Client: The target is a bacterial methylated-DNA--[protein]-cysteine S-methyltransferase: MEVEMGRRVSMERRKGMSSIRFATARTDLGWILVAGTERGICAIALGDSRKALVDLFKVRFVGAEHREGDPESVRRLRRVTEWIMSPRHDLDLALDIRGTAFQRRVWKELRRIPAGETASYGEVARRIGKPGASRAVARACATNLLALAVPCHRVVRSDGDPGGYRWGVERKRALLEREAGGKDVVP

The starting minibinder is: MTEEERAKEVLKPIQEEALRAIERDDFTLELIFRMEEALAENRDAAKRSGALDLELFQRFLRAVYGQ

In silico complex, binder last:
């Protein structure tokens, strides 16, 4: 369904980009926004302000019409929020992943890192066949639109320093701690 | 100064920087976040005034996010 298919973008892809549905909720990691098309979830973001999350989401998808609160968006949001509370298994949801070829190579490799484990930026670069590309890997992580489902929080510096995280380093640390302990979040 | 005039002043230099980043294929995280924040804060006034070069921003987003 990519532009690479030839003369014109499929009607289904254009239709998906023209209408994106979303929902928000408060969690113990702050606000979460989950957005998707008919093909699947296209954005998951975390932050301290519902308004800021919605505003940024609309900017990232400026060419699309945005609809809040439809039943499917709410169901997707519930699945993600439940996963945050007890991240014992991979988040198994249909995704509508967009990205450059390089980004998708990185993100595919990130999804292979199990919960409770980490990889360094350099290790990811080597695994995609581009040793020395650790800075480019870091940029691909920072431009990830799908928090949690594409687990860029599991990529750390080689010395173990968590490095940066698009949605705040404290959230990155919290996610890593939950995944390493395997415990349910205490209510 | 009107909201429209403010939006033009904020967005003009950022859009010029975005164009240079596209031409050089050289994007910093700082530029990416500054563009998103400026748009989020000024989107409506920028659309009303014509200060938002939508085609440029869509090119930028495609280069950064593959959209």

Consultant: The structures and outcomes discussed here are a model's predictions, plausible but not verified by measurement.

Client: How does a mutant with V64A and Y65I, in the binder's third helix, fare?

Consultant: Predicted binding is weaker, so the start remains the incumbent, our best design so far. Binder V64 makes a backbone hydrogen bond to target Q103. Binder Y65 rests against target T143 and L145, hydrogen-bonds to R166 and pairs backbones with G99. The mutant cannot be placed reliably. Losing tyrosine's ring and hydroxyl may matter, but the two mutations cannot be separated.

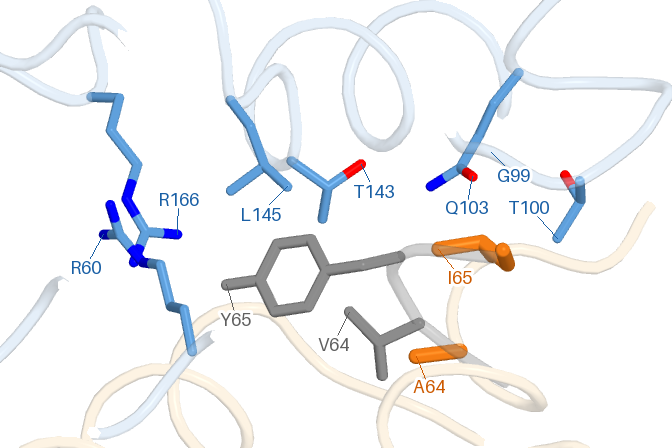
Y65I and V64A are laid onto the incumbent's pose, with old side chains gray, new ones orange, and target residues including G99, Q103, T143, L145 and R166 blue. Dashes in these pictures mark polar contacts in a single prediction; some don't hold up in repeat predictions, and the text doesn't count them.

Client: What about Q58V, in the same helix?

Consultant: It is computed to be unfavorable. Binder Q58 only grazes target loop residues V62 and G63, which hardly explains why the mutant's placement becomes uncertain. Perhaps valine, branched close to the backbone, suits this stretch of helix less well.

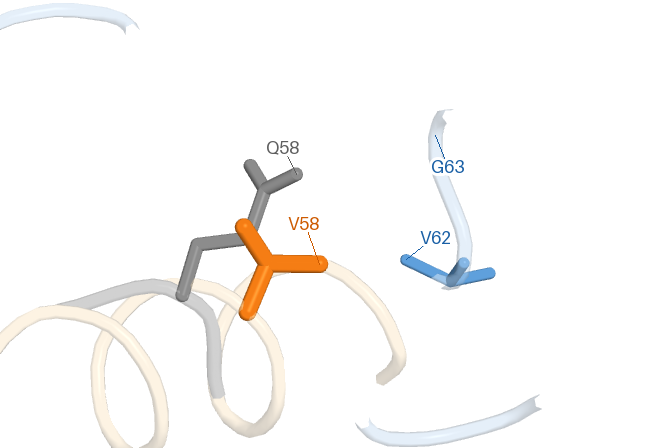
Q58V is shown beside target V62 and G63.

Client: And G66T, in the loop after that helix?

Consultant: This mutation is predicted to diminish binding. Binder G66 lightly brushes target G99, T100 and Q103, and with threonine no dependable arrangement emerges. The loop may need glycine's small size or backbone freedom.

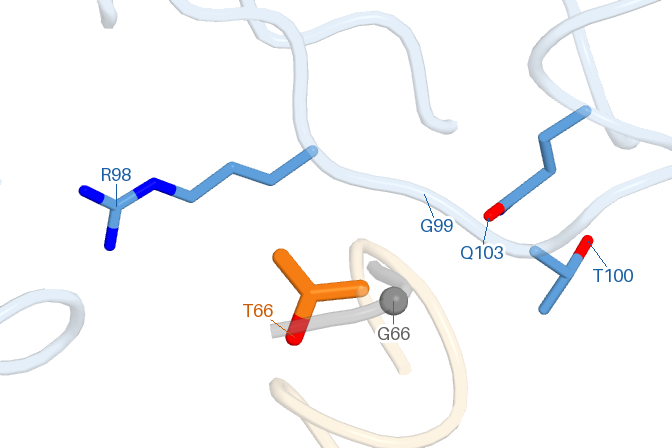
G66T appears with target R98, G99, T100 and Q103.

Client: What does F57L do in the third helix?

Consultant: Predicted affinity is much higher, and this mutant becomes the incumbent. Binder F57 has no consistent contact with the target, whereas leucine settles against target V62. A smaller, more flexible hydrophobic side chain probably fits beside that valine more readily than a rigid ring.

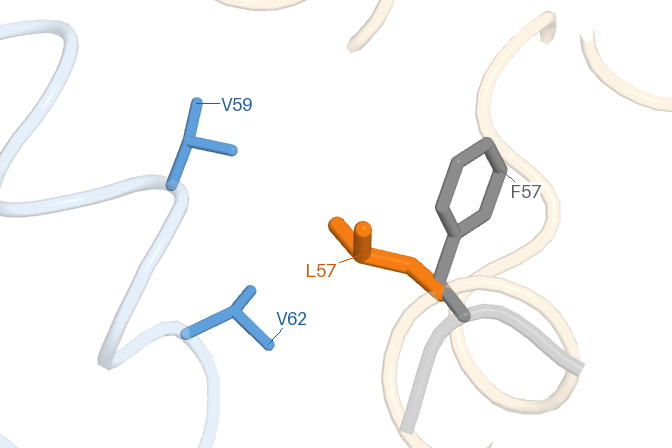
F57L is shown near target V59 and V62.

Client: With L57 in place, how does L39V in the second helix compare?

Consultant: It is superior by the score and is carried forward. Both leucine and valine lie against target V59. Binder R43 and L57 now reach that residue too, while binder Q67 loses touch with target F61. The shorter side chain may let its neighbors close in.

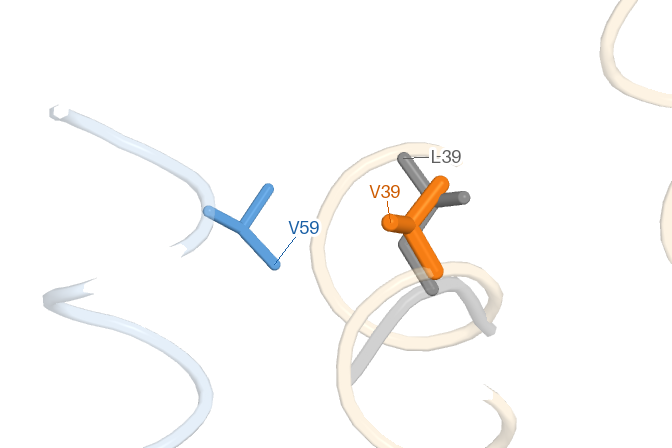
L39V is shown next to target V59.

Client: Suppose R43L in the second helix comes with E55S in the third?

Consultant: Predicted binding is essentially unchanged, so the incumbent stays. Binder R43 leans on target K58 and V59, with its positive charge near the lysine's. Leucine removes that pairing of like charges but hardly reaches either residue, so the effects may cancel. Binder position 55 has no lasting target contact in either form.

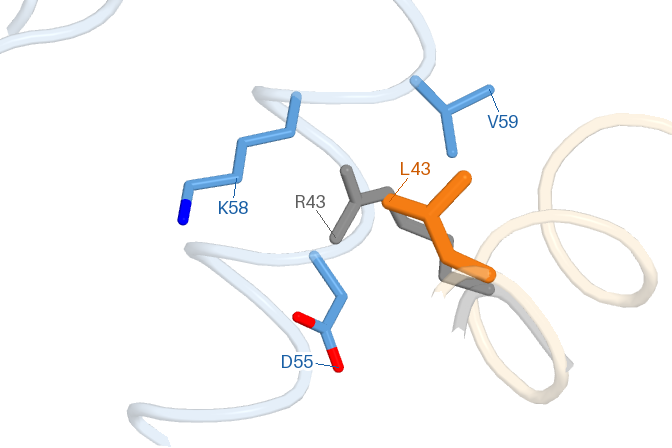
R43L appears with target D55, K58 and V59.

Client: What happens with V64L in the third helix?

Consultant: Predicted affinity is far lower. The backbone hydrogen bond to target Q103 survives, but binder R43 loses contact with target V59, and binder L54 with target V62. The larger side chain may shift how the binder sits, though its own contacts do not explain the drop.

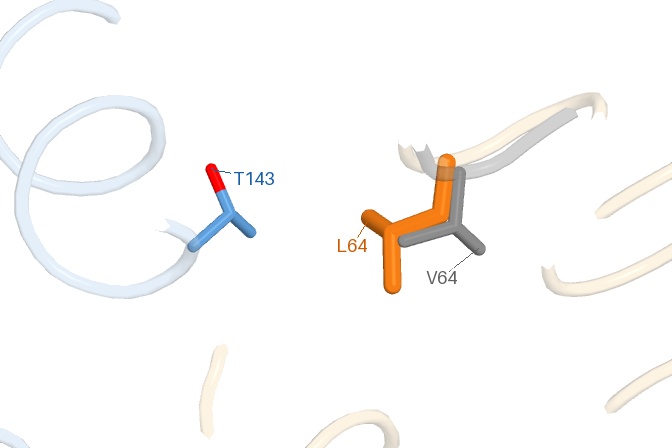
V64L is shown beside target T143.

Client: How about Q58K with L61V, both in the third helix?

Consultant: The pair is predicted to boost binding and joins the incumbent. Each position keeps its partner: binder 58 meets target V62, and binder 61 meets target R60. Elsewhere, binder E36, Y65 and Q67 gain contact with target V59, R60 and F61, respectively, while binder F33, R43 and L54 lose it with target R166, V59 and V62. This suggests that the interface resettles, but neither mutation can take the credit alone.

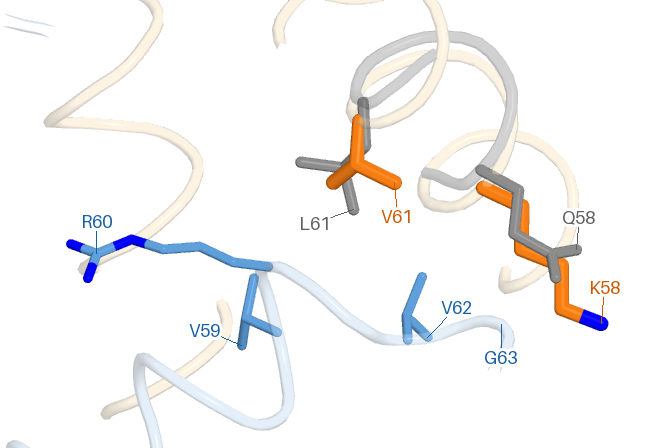
L61V and Q58K appear with target V59, R60, V62 and G63.

Client: What comes of E36R in the second helix together with L57F in the third?

Consultant: That mutant is far inferior by the score. Binder E36 lies against target V59 and R60 and forms salt bridges with R60 and R166, while binder L57 touches target V59 and V62. The mutant has no trustworthy docked arrangement. An arginine facing two arginines is probably repelled, but the favorable leucine is also lost, so the cost cannot be apportioned.

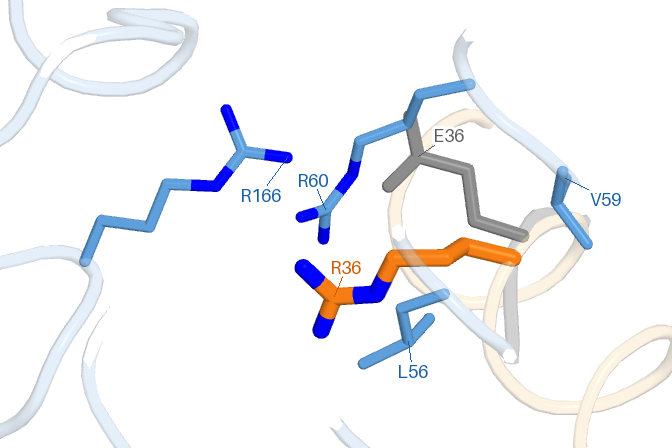
E36R is laid onto the incumbent's pose among target L56, V59, R60 and R166.

Client: And E36K with Q67F, at the binder's tail?

Consultant: Predicted binding is much weaker, and the mutant's position on the target is unresolved. Lysine reverses the charge that supports binder E36's salt bridges. Binder Q67 hydrogen-bonds to the backbone of target R60 and rests against F61 and R98, and a phenylalanine side chain offers no comparable hydrogen bonding. Charge reversal is a likely cause, although it is not isolated.

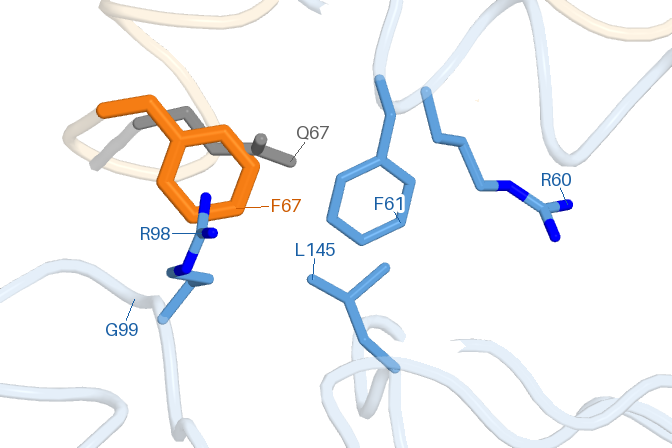
Q67F is laid onto the incumbent's pose near target R60, F61, R98 and L145.

Client: What about K58M and V61D in the binder's third helix?

Consultant: Together they are computed to be strongly unfavorable. In the incumbent, binder K58 contacts target V62 and binder V61 contacts target R60, but the mutant cannot be docked with confidence. Aspartate might seem a natural partner for arginine, yet a short charged group is costly to shield from water and is a poor helix former. That is only an inference, and methionine may contribute.

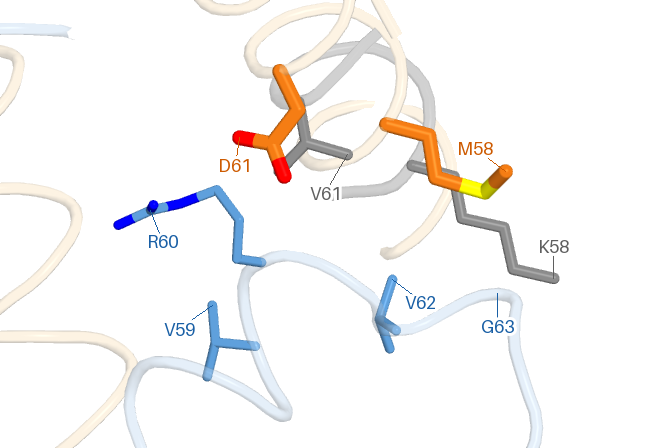
V61D and K58M are shown with target V59, R60, V62 and G63.

Client: How do L54N in the third helix and Q67L in the tail fare?

Consultant: Predicted affinity is about the same, and neither is kept. Binder position 54 only skims target V62 either way. Binder L67 gives up the hydrogen bond to target R60, but retains contact with F61 and R98 and adds L145. Among other shifts, target R166 gains a salt bridge with binder E37 and loses its hydrogen bond with binder Y65. The gains and losses seem to balance.

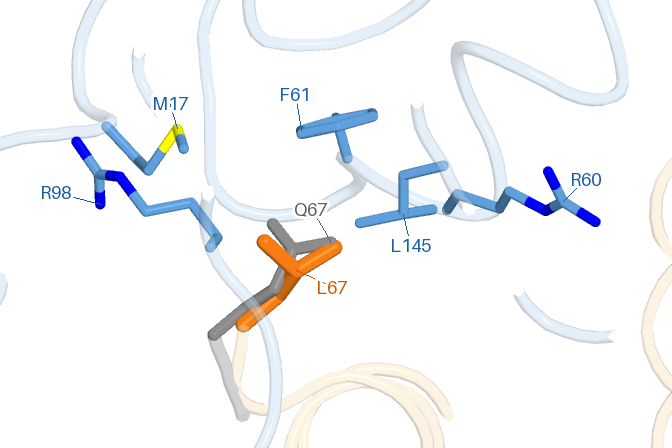
Q67L appears among target M17, R60, F61, R98 and L145.

Client: What if L57F is paired with A63R in the same helix?

Consultant: The combination is predicted to diminish binding. Here phenylalanine touches target V59 and V62 as leucine does, and binder V61 also gains target V62. Binder position 63 scarcely meets target T100 before or after. These contacts do not explain the loss. It agrees with the earlier preference for leucine, though A63R may play a part.

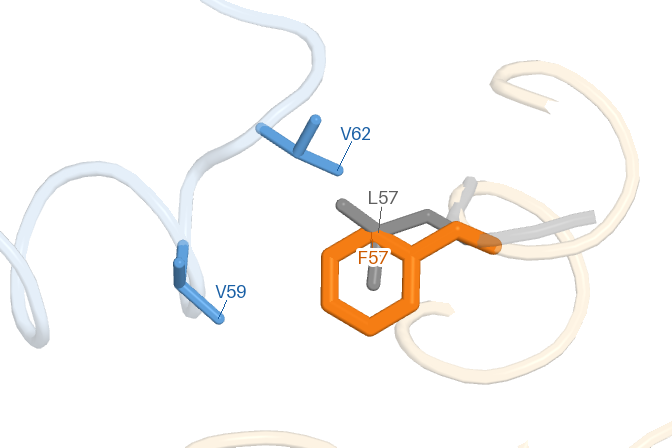
L57F is shown beside target V59 and V62.

Client: What does Y65E do on its own, at the end of the third helix?

Consultant: It makes predicted binding far weaker. Binder Y65 nestles among target R60, T143 and L145, with hydrogen bonds to G99 and R166. With glutamate, the model finds no convincing placement. Despite the two nearby arginines, a negative charge apparently cannot replace the broad aromatic ring and its hydroxyl.

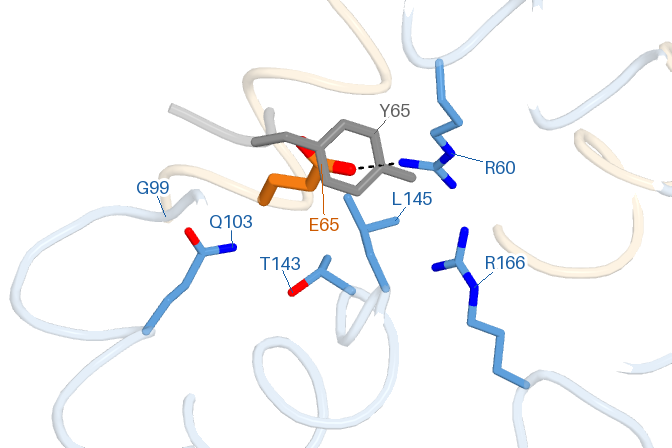
Y65E appears with target R60, G99, T143, L145 and R166.

Client: And A40K, in the second helix?

Consultant: It is inferior by the score. Lysine touches target D55 and L56, as alanine does, but forms no salt bridge with the aspartate. Other contacts rearrange: binder F27 loses its backbone hydrogen bond to target R139, binder F33 trades target A142 for R166, and binder E36 trades target V59 for L56. The extra bulk may nudge the helix out of place.

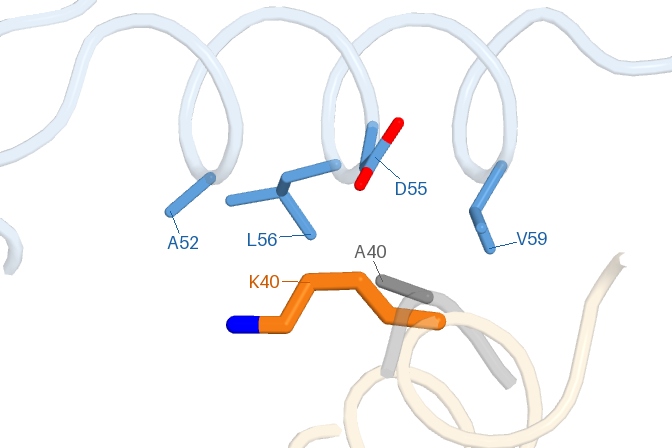
A40K is shown with target A52, D55, L56 and V59.

Client: Which design ranks highest overall?

Consultant: The incumbent carrying L39V, F57L, Q58K and L61V does, with predicted binding far stronger than the start's and a confidently modelled interface. Its sequence is: MTEEERAKEVLKPIQEEALRAIERDDFTLELIFRMEEAVAENRDAAKRSGALDLELLKRFVRAVYGQ

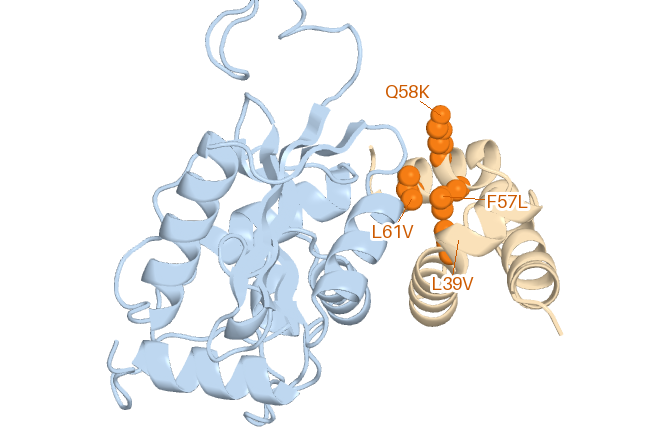
The whole final complex shows the target in pale blue and the binder in pale orange, with side chains that differ from the start as orange spheres.

Client: So what does this target want from a binder?

Consultant: The predictions favor an acidic side chain at binder position 36, bridging target R60 and R166, and tyrosine at 65, meeting both arginines along with target T143 and L145. Around target V59, R60 and V62, they favor modest hydrophobic side chains on the binder: leucine at 57, valine at 39, and valine at 61 as a pair with lysine at 58. Binder A40, V64 and G66 are each preferred to the larger replacement tried. Binder F27, L29 and F33 extend the modelled interface to target R139 and A142, though no mutant tests them.

Binder positions 43, 54, 55 and 67 appear to tolerate some change. The predictions argue against phenylalanine at 57, valine at 58 and glutamate at 65. On the less direct evidence of double mutants, they also favor keeping positive charge away from binder position 36 and aspartate away from 61.